The target is a bacterial protein annotated as containing a pyridoxamine 5'-phosphate oxidase N-terminal domain. The site is a helical stretch near the end of its chain, together with neighbouring loops, and the binder is a 116-residue nanobody.

Target sequence: MDDELPHWTHGTVCILATGGEGPHAIPVSTAVRTSETRIVLALGARRGSLRRLREDPRVALTVLAAGDVAFTAHGTAQVVADPLPGLDGVVGVEINVERVSSHKRPTFSIADGVAWGWADDEARERDAAVRSALLTL

Starting nanobody: QVQLVESGGGLVQPGGRLRLSCAASGFTSSIYASQWYRQSPGTERELVAAITSSGRYSDYGDSVKGRFTISRDNAKTTVYLEMNSLKPEDTATYYCSALTEKGQYWGRGTQVTVSS

The two are predicted to dock like this:
Amino acid sequence: MDDELPHWTHGTVCILATGGEGPHAIPVSTAVRTSETRIVLALGARRGSLRRLREDPRVALTVLAAGDVAFTAHGTAQVVADPLPGLDGVVGVEINVERVSSHKRPTFSIADGVAWGWADDEARERDAAVRSALLTL
Amino acid sequence: QVQLVESGGGLVQPGGRLRLSCAASGFTSSIYASQWYRQSPGTERELVAAITSSGRYSDYGDSVKGRFTISRDNAKTTVYLEMNSLKPEDTATYYCSALTEKGQYWGRGTQVTVSS
């Protein structure tokens, strides 16, 4: 029995791992849990991770966040919107979660994830638009 | 202090129309996006509609697209949800939400009931 997919808050920095030509990992802040087995996220159309997951759909998403959230979701990724509605140059990706590996241990807890912020209101508006588009998939 | 207040909910027959309003007050940070969510008992909240403060971006859930319209006033202190062709499936508590650099804020909700 695999662990249930945990919840996390919007803007949590997650690490997306892709394979293809070898190990590749990038931080992403757009990952949204839409069900126990489904995560959606946005990638720029020119990101190397997008090319990689089209070649080899096996991916992993690692989340470390406040509230002792520590896990990796493993699954297969596919493009489900190219582009996201109203957002040129941004692609919507779905991960079908096949396995969740908990990293929680009794000897430590995760107090916080990565603190960060957008530079200005235009960037915040664009982020809000990306999130809204993802929530409609 | 910070407050989002929804109004305009009520009981309406299938095929009817309602207009929800969300008034914002007490915000010290700029609101850069506003949203409507809804929730029925035993379900998770779902996004109904969203609009950025500039008006450049708006989105709708698939089940309401073409029937609902989100808008905001010129002063950007009130957000509206115009709901047309209402169905029993639209019955839910509707929540207004505002996004700021300090976080996401929620109203208390307004009930919409679509029933014969």

Residues are numbered sequentially along each chain, not by an antibody scheme. Nothing here is measured: the structures are computed, and each effect on binding reflects how a structure prediction rates the interface. Every candidate is compared with the parent sequence, meaning the best design up to that point.

We begin with Gln35His in the binder's CDR1, where the glutamine only grazes the target's Ser132. If this mutation is introduced, binding is predicted to weaken sharply, so the starting design remains the parent. The variant has no reliable binding position. Such a light contact hardly explains the result, though a rigid ring may fit poorly where a flexible amide sits.

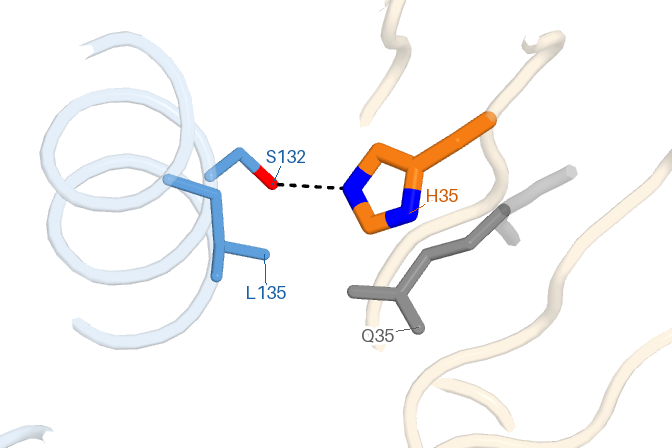
Gln35His beside target Ser132 and Leu135, with the old side chain in gray, the new one in orange and target residues in blue. Throughout, dashed lines are the polar contacts of just the one model drawn; the description keeps to bonds found in a majority of the models.

Ser53Lys changes a CDR2 serine that hydrogen-bonds to the target's Glu125. This variant is a stronger predicted binder and becomes the parent sequence. The lysine only brushes Asp121 and Glu125, but the binder's Thr52 gains a hydrogen bond to Glu125. A positive charge probably suits this acidic patch even without a salt bridge.

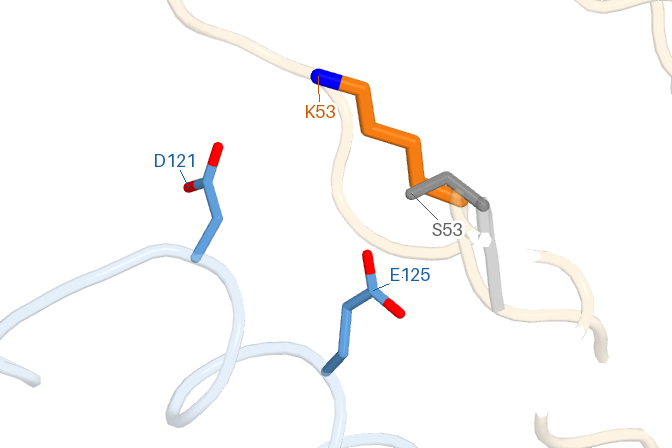
Ser53Lys near target Asp121 and Glu125.

Lys53Asn replaces that lysine, lightly touching Asp121 and Glu125, with a shorter, neutral amide. Carrying it, the binder is probably weaker than the parent in predicted affinity, so lysine stays. Asparagine just reaches Glu125, while the Thr52 hydrogen bond disappears, as does the binder's Asp59 contact with Ser132. Lysine's charge or reach may help seat the whole loop.

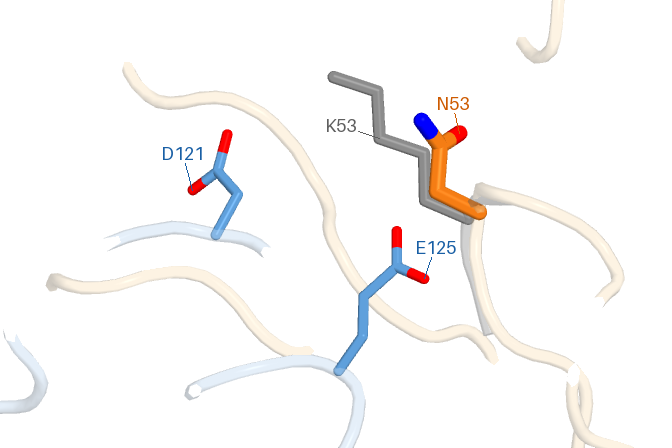
Lys53Asn near target Asp121 and Glu125.

Tyr57Arg alters a CDR2 tyrosine that rests against the target's Leu87 and Ala129. With arginine here, the binder is expected to bind far less tightly, and the mutation is discarded. No dependable complex emerges. A charged, flexible chain is plausibly a poor substitute for a ring on this nonpolar surface, especially with the target's Arg126 nearby.

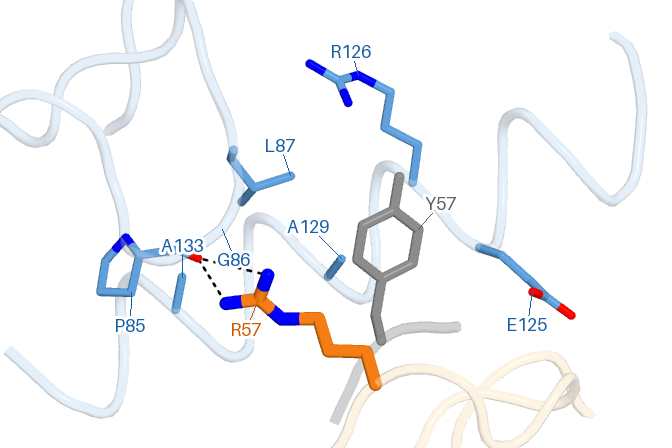
Tyr57Arg amid target residues including Leu87, Arg126 and Ala129.

In CDR3, Glu101Asp shortens a glutamate that lies against the target's Arg124 and forms a salt bridge with it. It seems from the prediction that this variant binds less strongly than the parent, which is retained. Its placement on the target is uncertain. The charge is unchanged, so the likely problem is reach: aspartate is one methylene shorter.

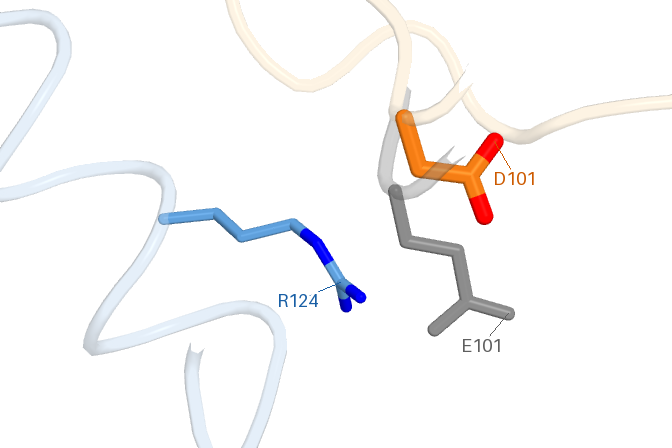
Glu101Asp next to target Arg124.

Ser30Tyr puts a large ring in CDR1, where the serine makes only glancing contact with the target's Asp121. The computed verdict on this variant: drop, as it binds worse. The model cannot place it with confidence. Tyrosine may crowd the edge of the interface or disturb the loop, but the contacts don't settle the cause.

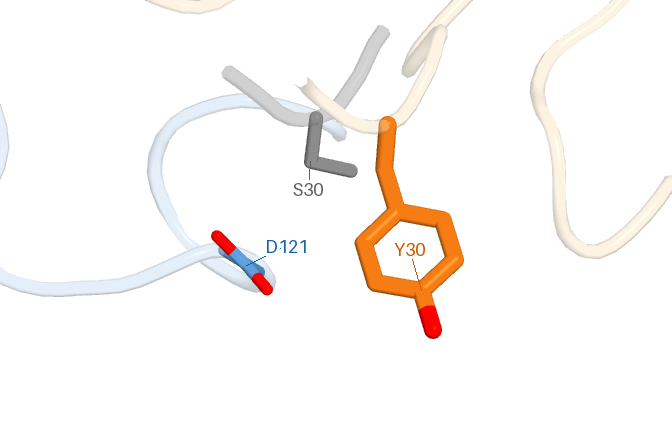
Ser30Tyr next to target Asp121.

Tyr32Arg changes the CDR1 tyrosine that lies along the target's Arg124, Glu125 and Ala128. If it is introduced, predicted binding falls steeply, so the parent is unchanged. No convincing binding arrangement is found. Although acidic residues are close, arginine gives up the ring's packing and brings its charge near Arg124, either of which could hurt.

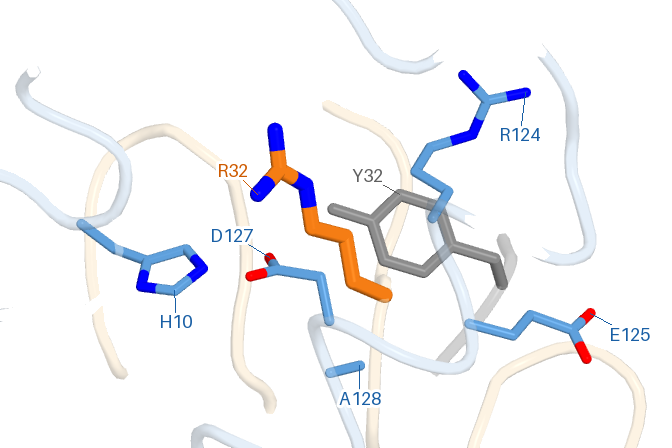
Tyr32Arg among target His10, Arg124, Glu125, Asp127 and Ala128.

Back in CDR2, Thr52Tyr replaces the threonine that both packs against and hydrogen-bonds to Glu125. This variant is a much weaker predicted binder than the parent and is set aside. It does not dock convincingly. Threonine sits close to the target helix, and tyrosine probably has no room there, nor any way to put its hydroxyl in the same spot.

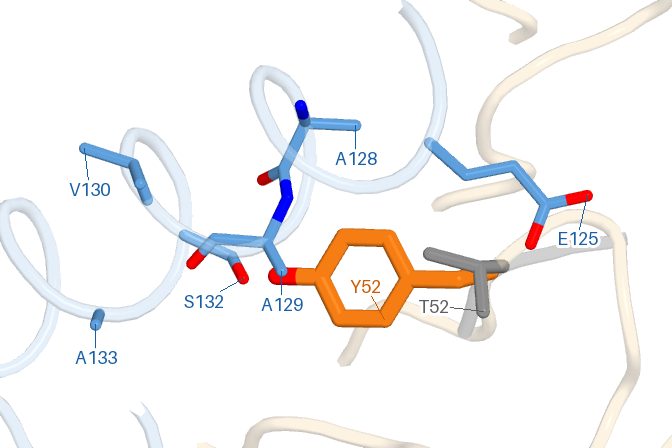
Thr52Tyr laid onto the earlier design's pose, with target residues including Glu125, Ala128, Ala129 and Ser132.

Tyr57Leu offers an aliphatic side chain in place of the ring that contacts Leu87 and Ala129. Carrying it, the binder is likely to be far weaker, according to the prediction, and tyrosine is kept. The modelled complex is unreliable. Taken with the arginine result, this suggests that hydrophobicity alone is insufficient and that the ring's flat shape or length matters.

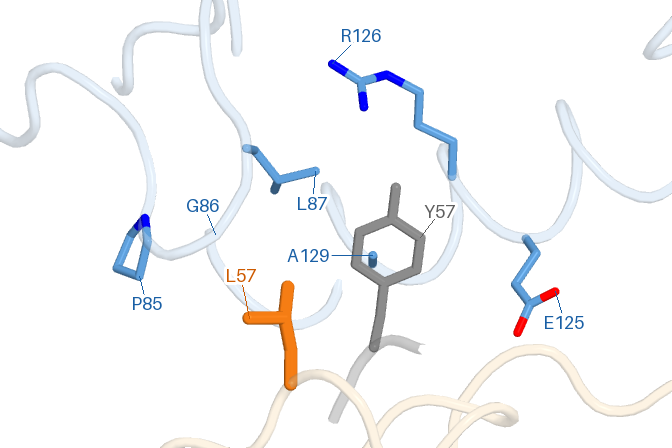
Tyr57Leu amid target residues including Leu87, Arg126 and Ala129.

Tyr32Trp enlarges the aromatic side chain resting on Arg124, Glu125 and Ala128. With tryptophan, the binder is expected to bind much less tightly, so the parent stands. There is no trustworthy pose to inspect. Aromatic character is evidently not enough for the model, and the indole may be too broad or lack a suitably placed polar group.

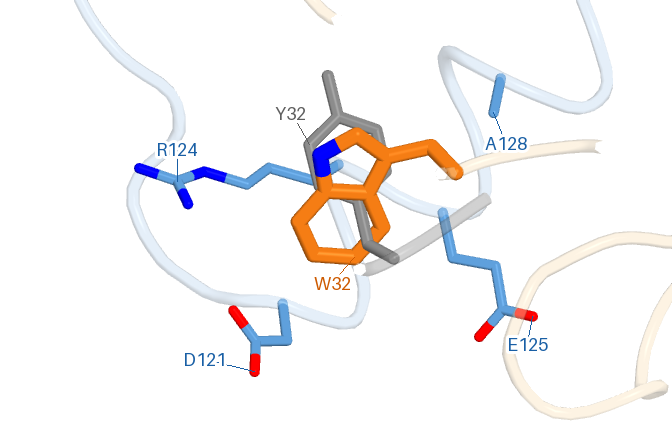
Tyr32Trp beside target Asp121, Arg124, Glu125 and Ala128.

Tyr32Phe keeps the ring that meets those same residues and removes only its hydroxyl. It appears that this variant binds far less strongly than the parent in the model, and it is not carried forward. Its position on the target is unresolved. The hydroxyl, which arginine and tryptophan also lack, therefore looks important, although the parent's contacts show no hydrogen bond to the target that would explain why.

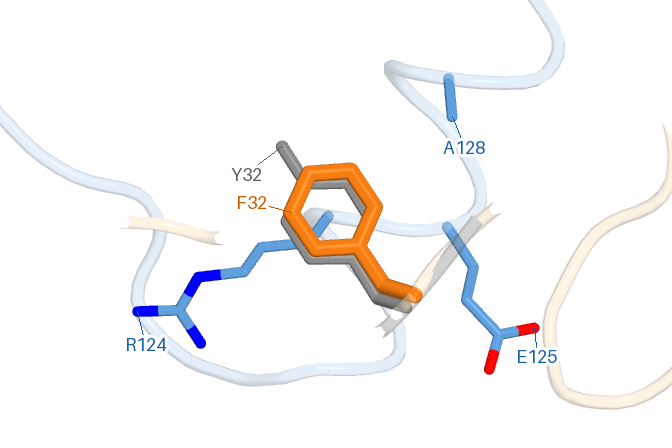
Tyr32Phe beside target Arg124, Glu125 and Ala128.

Tyr57Phe makes the same deletion in the tyrosine lying on Leu87 and Ala129. The call on this variant: drop, with weaker predicted binding. Phenylalanine preserves both contacts, but the binder's Thr52 loses its hydrogen bond to Glu125. The penalty is milder than for arginine or leucine, suggesting that the ring does much of the work while the hydroxyl helps position CDR2.

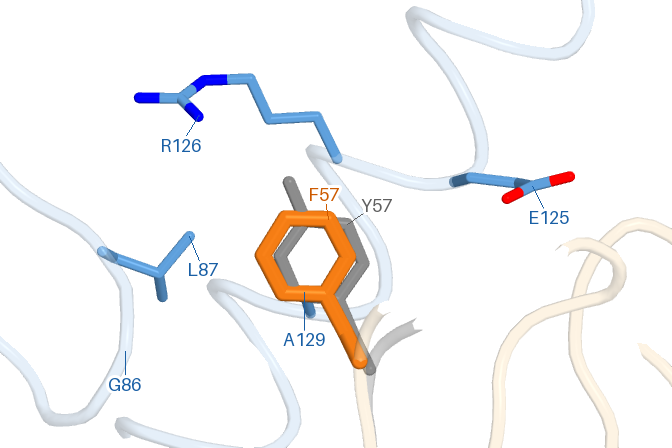
Tyr57Phe with target Gly86, Leu87, Glu125, Arg126 and Ala129.

Ser54Arg changes a CDR2 serine that hydrogen-bonds to Glu125 through both its backbone and its side chain. If arginine is introduced, binding is predicted to weaken greatly, so the parent carries on unchanged. The variant finds no well-defined pose. Charge alone would argue for arginine at this acidic patch, so its length, or its position directly beside the binder's Lys53, may be the difficulty.

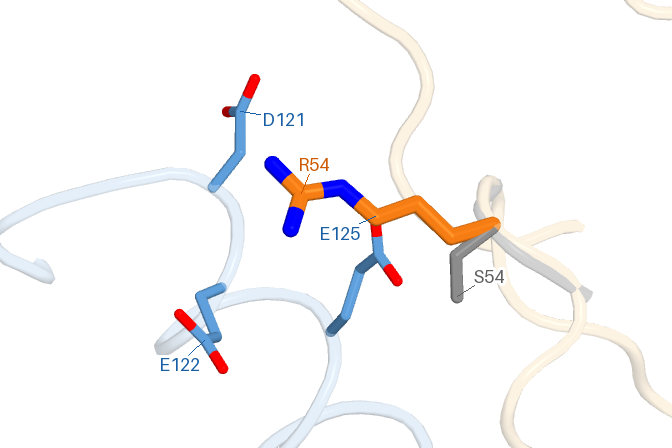
Ser54Arg facing target Asp121, Glu122 and Glu125.

Glu101Gly removes the side chain that packs and pairs with Arg124. This variant is computed to be a weaker binder than the parent, and glutamate stays. Glycine makes no lasting contact with the target, and the Thr52 hydrogen bond to Glu125 is lost too. Together with the aspartate result, this suggests that a full-length glutamate steadies this pose, though glycine may also loosen CDR3.

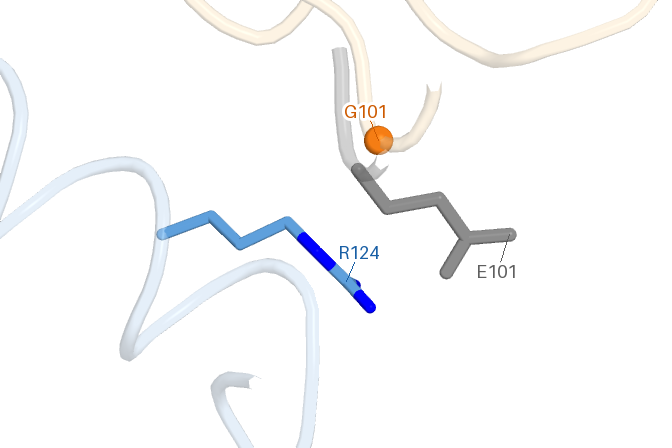
Glu101Gly next to target Arg124.

Asp59Arg reverses the charge at the end of CDR2, where the aspartate rests against the target's Ser132. Carrying it, the binder is predicted to be much stronger, and this candidate becomes the parent sequence. Arginine packs against Pro85 and hydrogen-bonds to Thr136, and the nanobody shifts on the target.

The binder's Tyr32 gives up packing on Arg124 and Glu125, instead lying against Arg131 and hydrogen-bonding to His10. Its Gln35 gains a hydrogen bond to the Ser132 backbone, while its framework Leu47 leaves Leu135. The benefit probably comes from this overall reseating as well as from arginine's ability to reach both a loop and the helix.

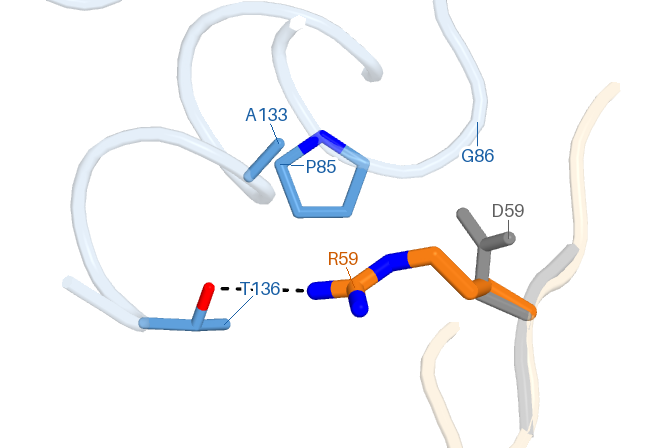
Asp59Arg with the old binder laid onto the new pose, near target Pro85, Gly86, Ala133 and Thr136.

Ser54Leu is made in this new parent, where the serine touches Glu125 and hydrogen-bonds to it through backbone and side chain. With leucine, the binder is expected to bind more tightly, so the mutation is carried forward. The side-chain hydrogen bond goes, but the backbone one survives, and leucine packs against Asp121 and Glu125. The binder's Gly55 and Arg56 add backbone hydrogen bonds to Glu125, and Arg56 also contacts Asp121.

The loop seems to cradle the carboxylate with its main chain, making the serine hydroxyl dispensable. Leucine is shorter than arginine and uncharged, which may explain their different outcomes, but they were tested in different parents.

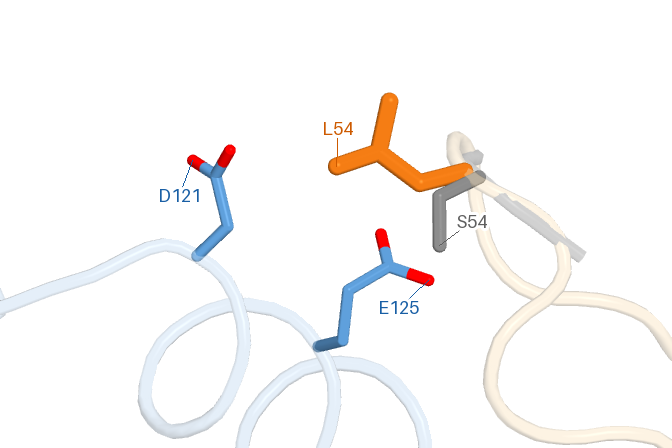
Ser54Leu beside target Asp121 and Glu125.

Thr52Ile swaps the hydroxyl for a larger hydrocarbon branch on a threonine that now hydrogen-bonds to Glu125 and packs against Ala128 and Ala129. It seems that this variant binds far less strongly in the prediction, so the parent is kept. No credible complex is obtained. Like tyrosine, isoleucine adds bulk and removes the close-set hydroxyl, and either change could be responsible.

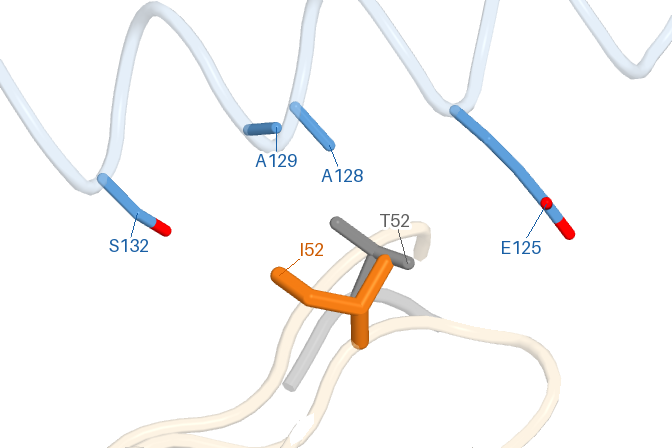
Thr52Ile near target Glu125, Ala128, Ala129 and Ser132.

The best design overall carries Ser53Lys, Ser54Leu and Asp59Arg. Its predicted binding is far better than that of the starting nanobody, and its interface is modelled with confidence.

Final sequence: QVQLVESGGGLVQPGGRLRLSCAASGFTSSIYASQWYRQSPGTERELVAAITKLGRYSRYGDSVKGRFTISRDNAKTTVYLEMNSLKPEDTATYYCSALTEKGQYWGRGTQVTVSS

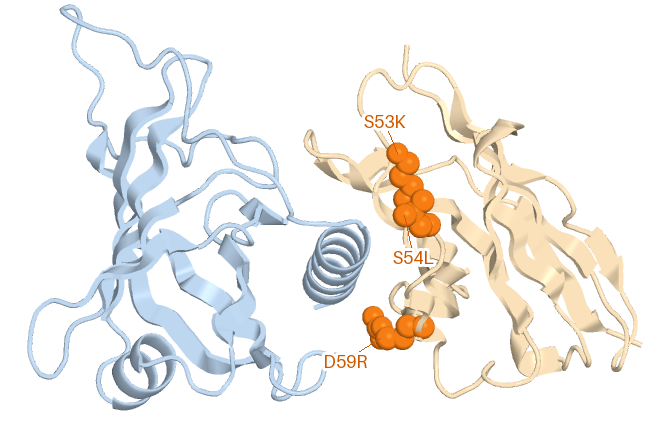
The final complex, with the target in pale blue, the binder in pale orange and side chains that differ from the start as orange spheres.

So what does this target want? The predictions favor a CDR2 that wraps around the target's Glu125, using the hydroxyl of a compact Thr52 and the backbone of binder residues 53 to 56. Lysine is preferred at 53, and leucine at 54 supplies packing. The binder's Arg56, never varied, forms a salt bridge with Glu122. Tyrosine is favored at 57, where it ends up covering the helix from Glu122 to Ala129 and hydrogen-bonding to Glu122. The largest predicted gain comes from a long, hydrogen-bonding arginine at 59, spanning the target's Pro85 and Thr136.

Outside CDR2, the models favor Tyr32 with its hydroxyl intact, which in the final complex reaches the target's His10, and Gln35, which hydrogen-bonds to Ser132. The binder's Leu47 and Leu99 add packing near the end of the helix, while the backbone of Thr100 and Glu101 engages His10. Glutamate is preferred at 101, but that was tested before the pose shifted, and its salt bridge to Arg124 is absent from the final model.

The predictions argue against extra bulk at 52, rings at 30 or 35, and replacing either interface tyrosine, even with phenylalanine. They also discourage adding positive charge just because acidic residues are near: arginine fares badly at 32, 54 and 57, and is favored at 59, where its partners are uncharged.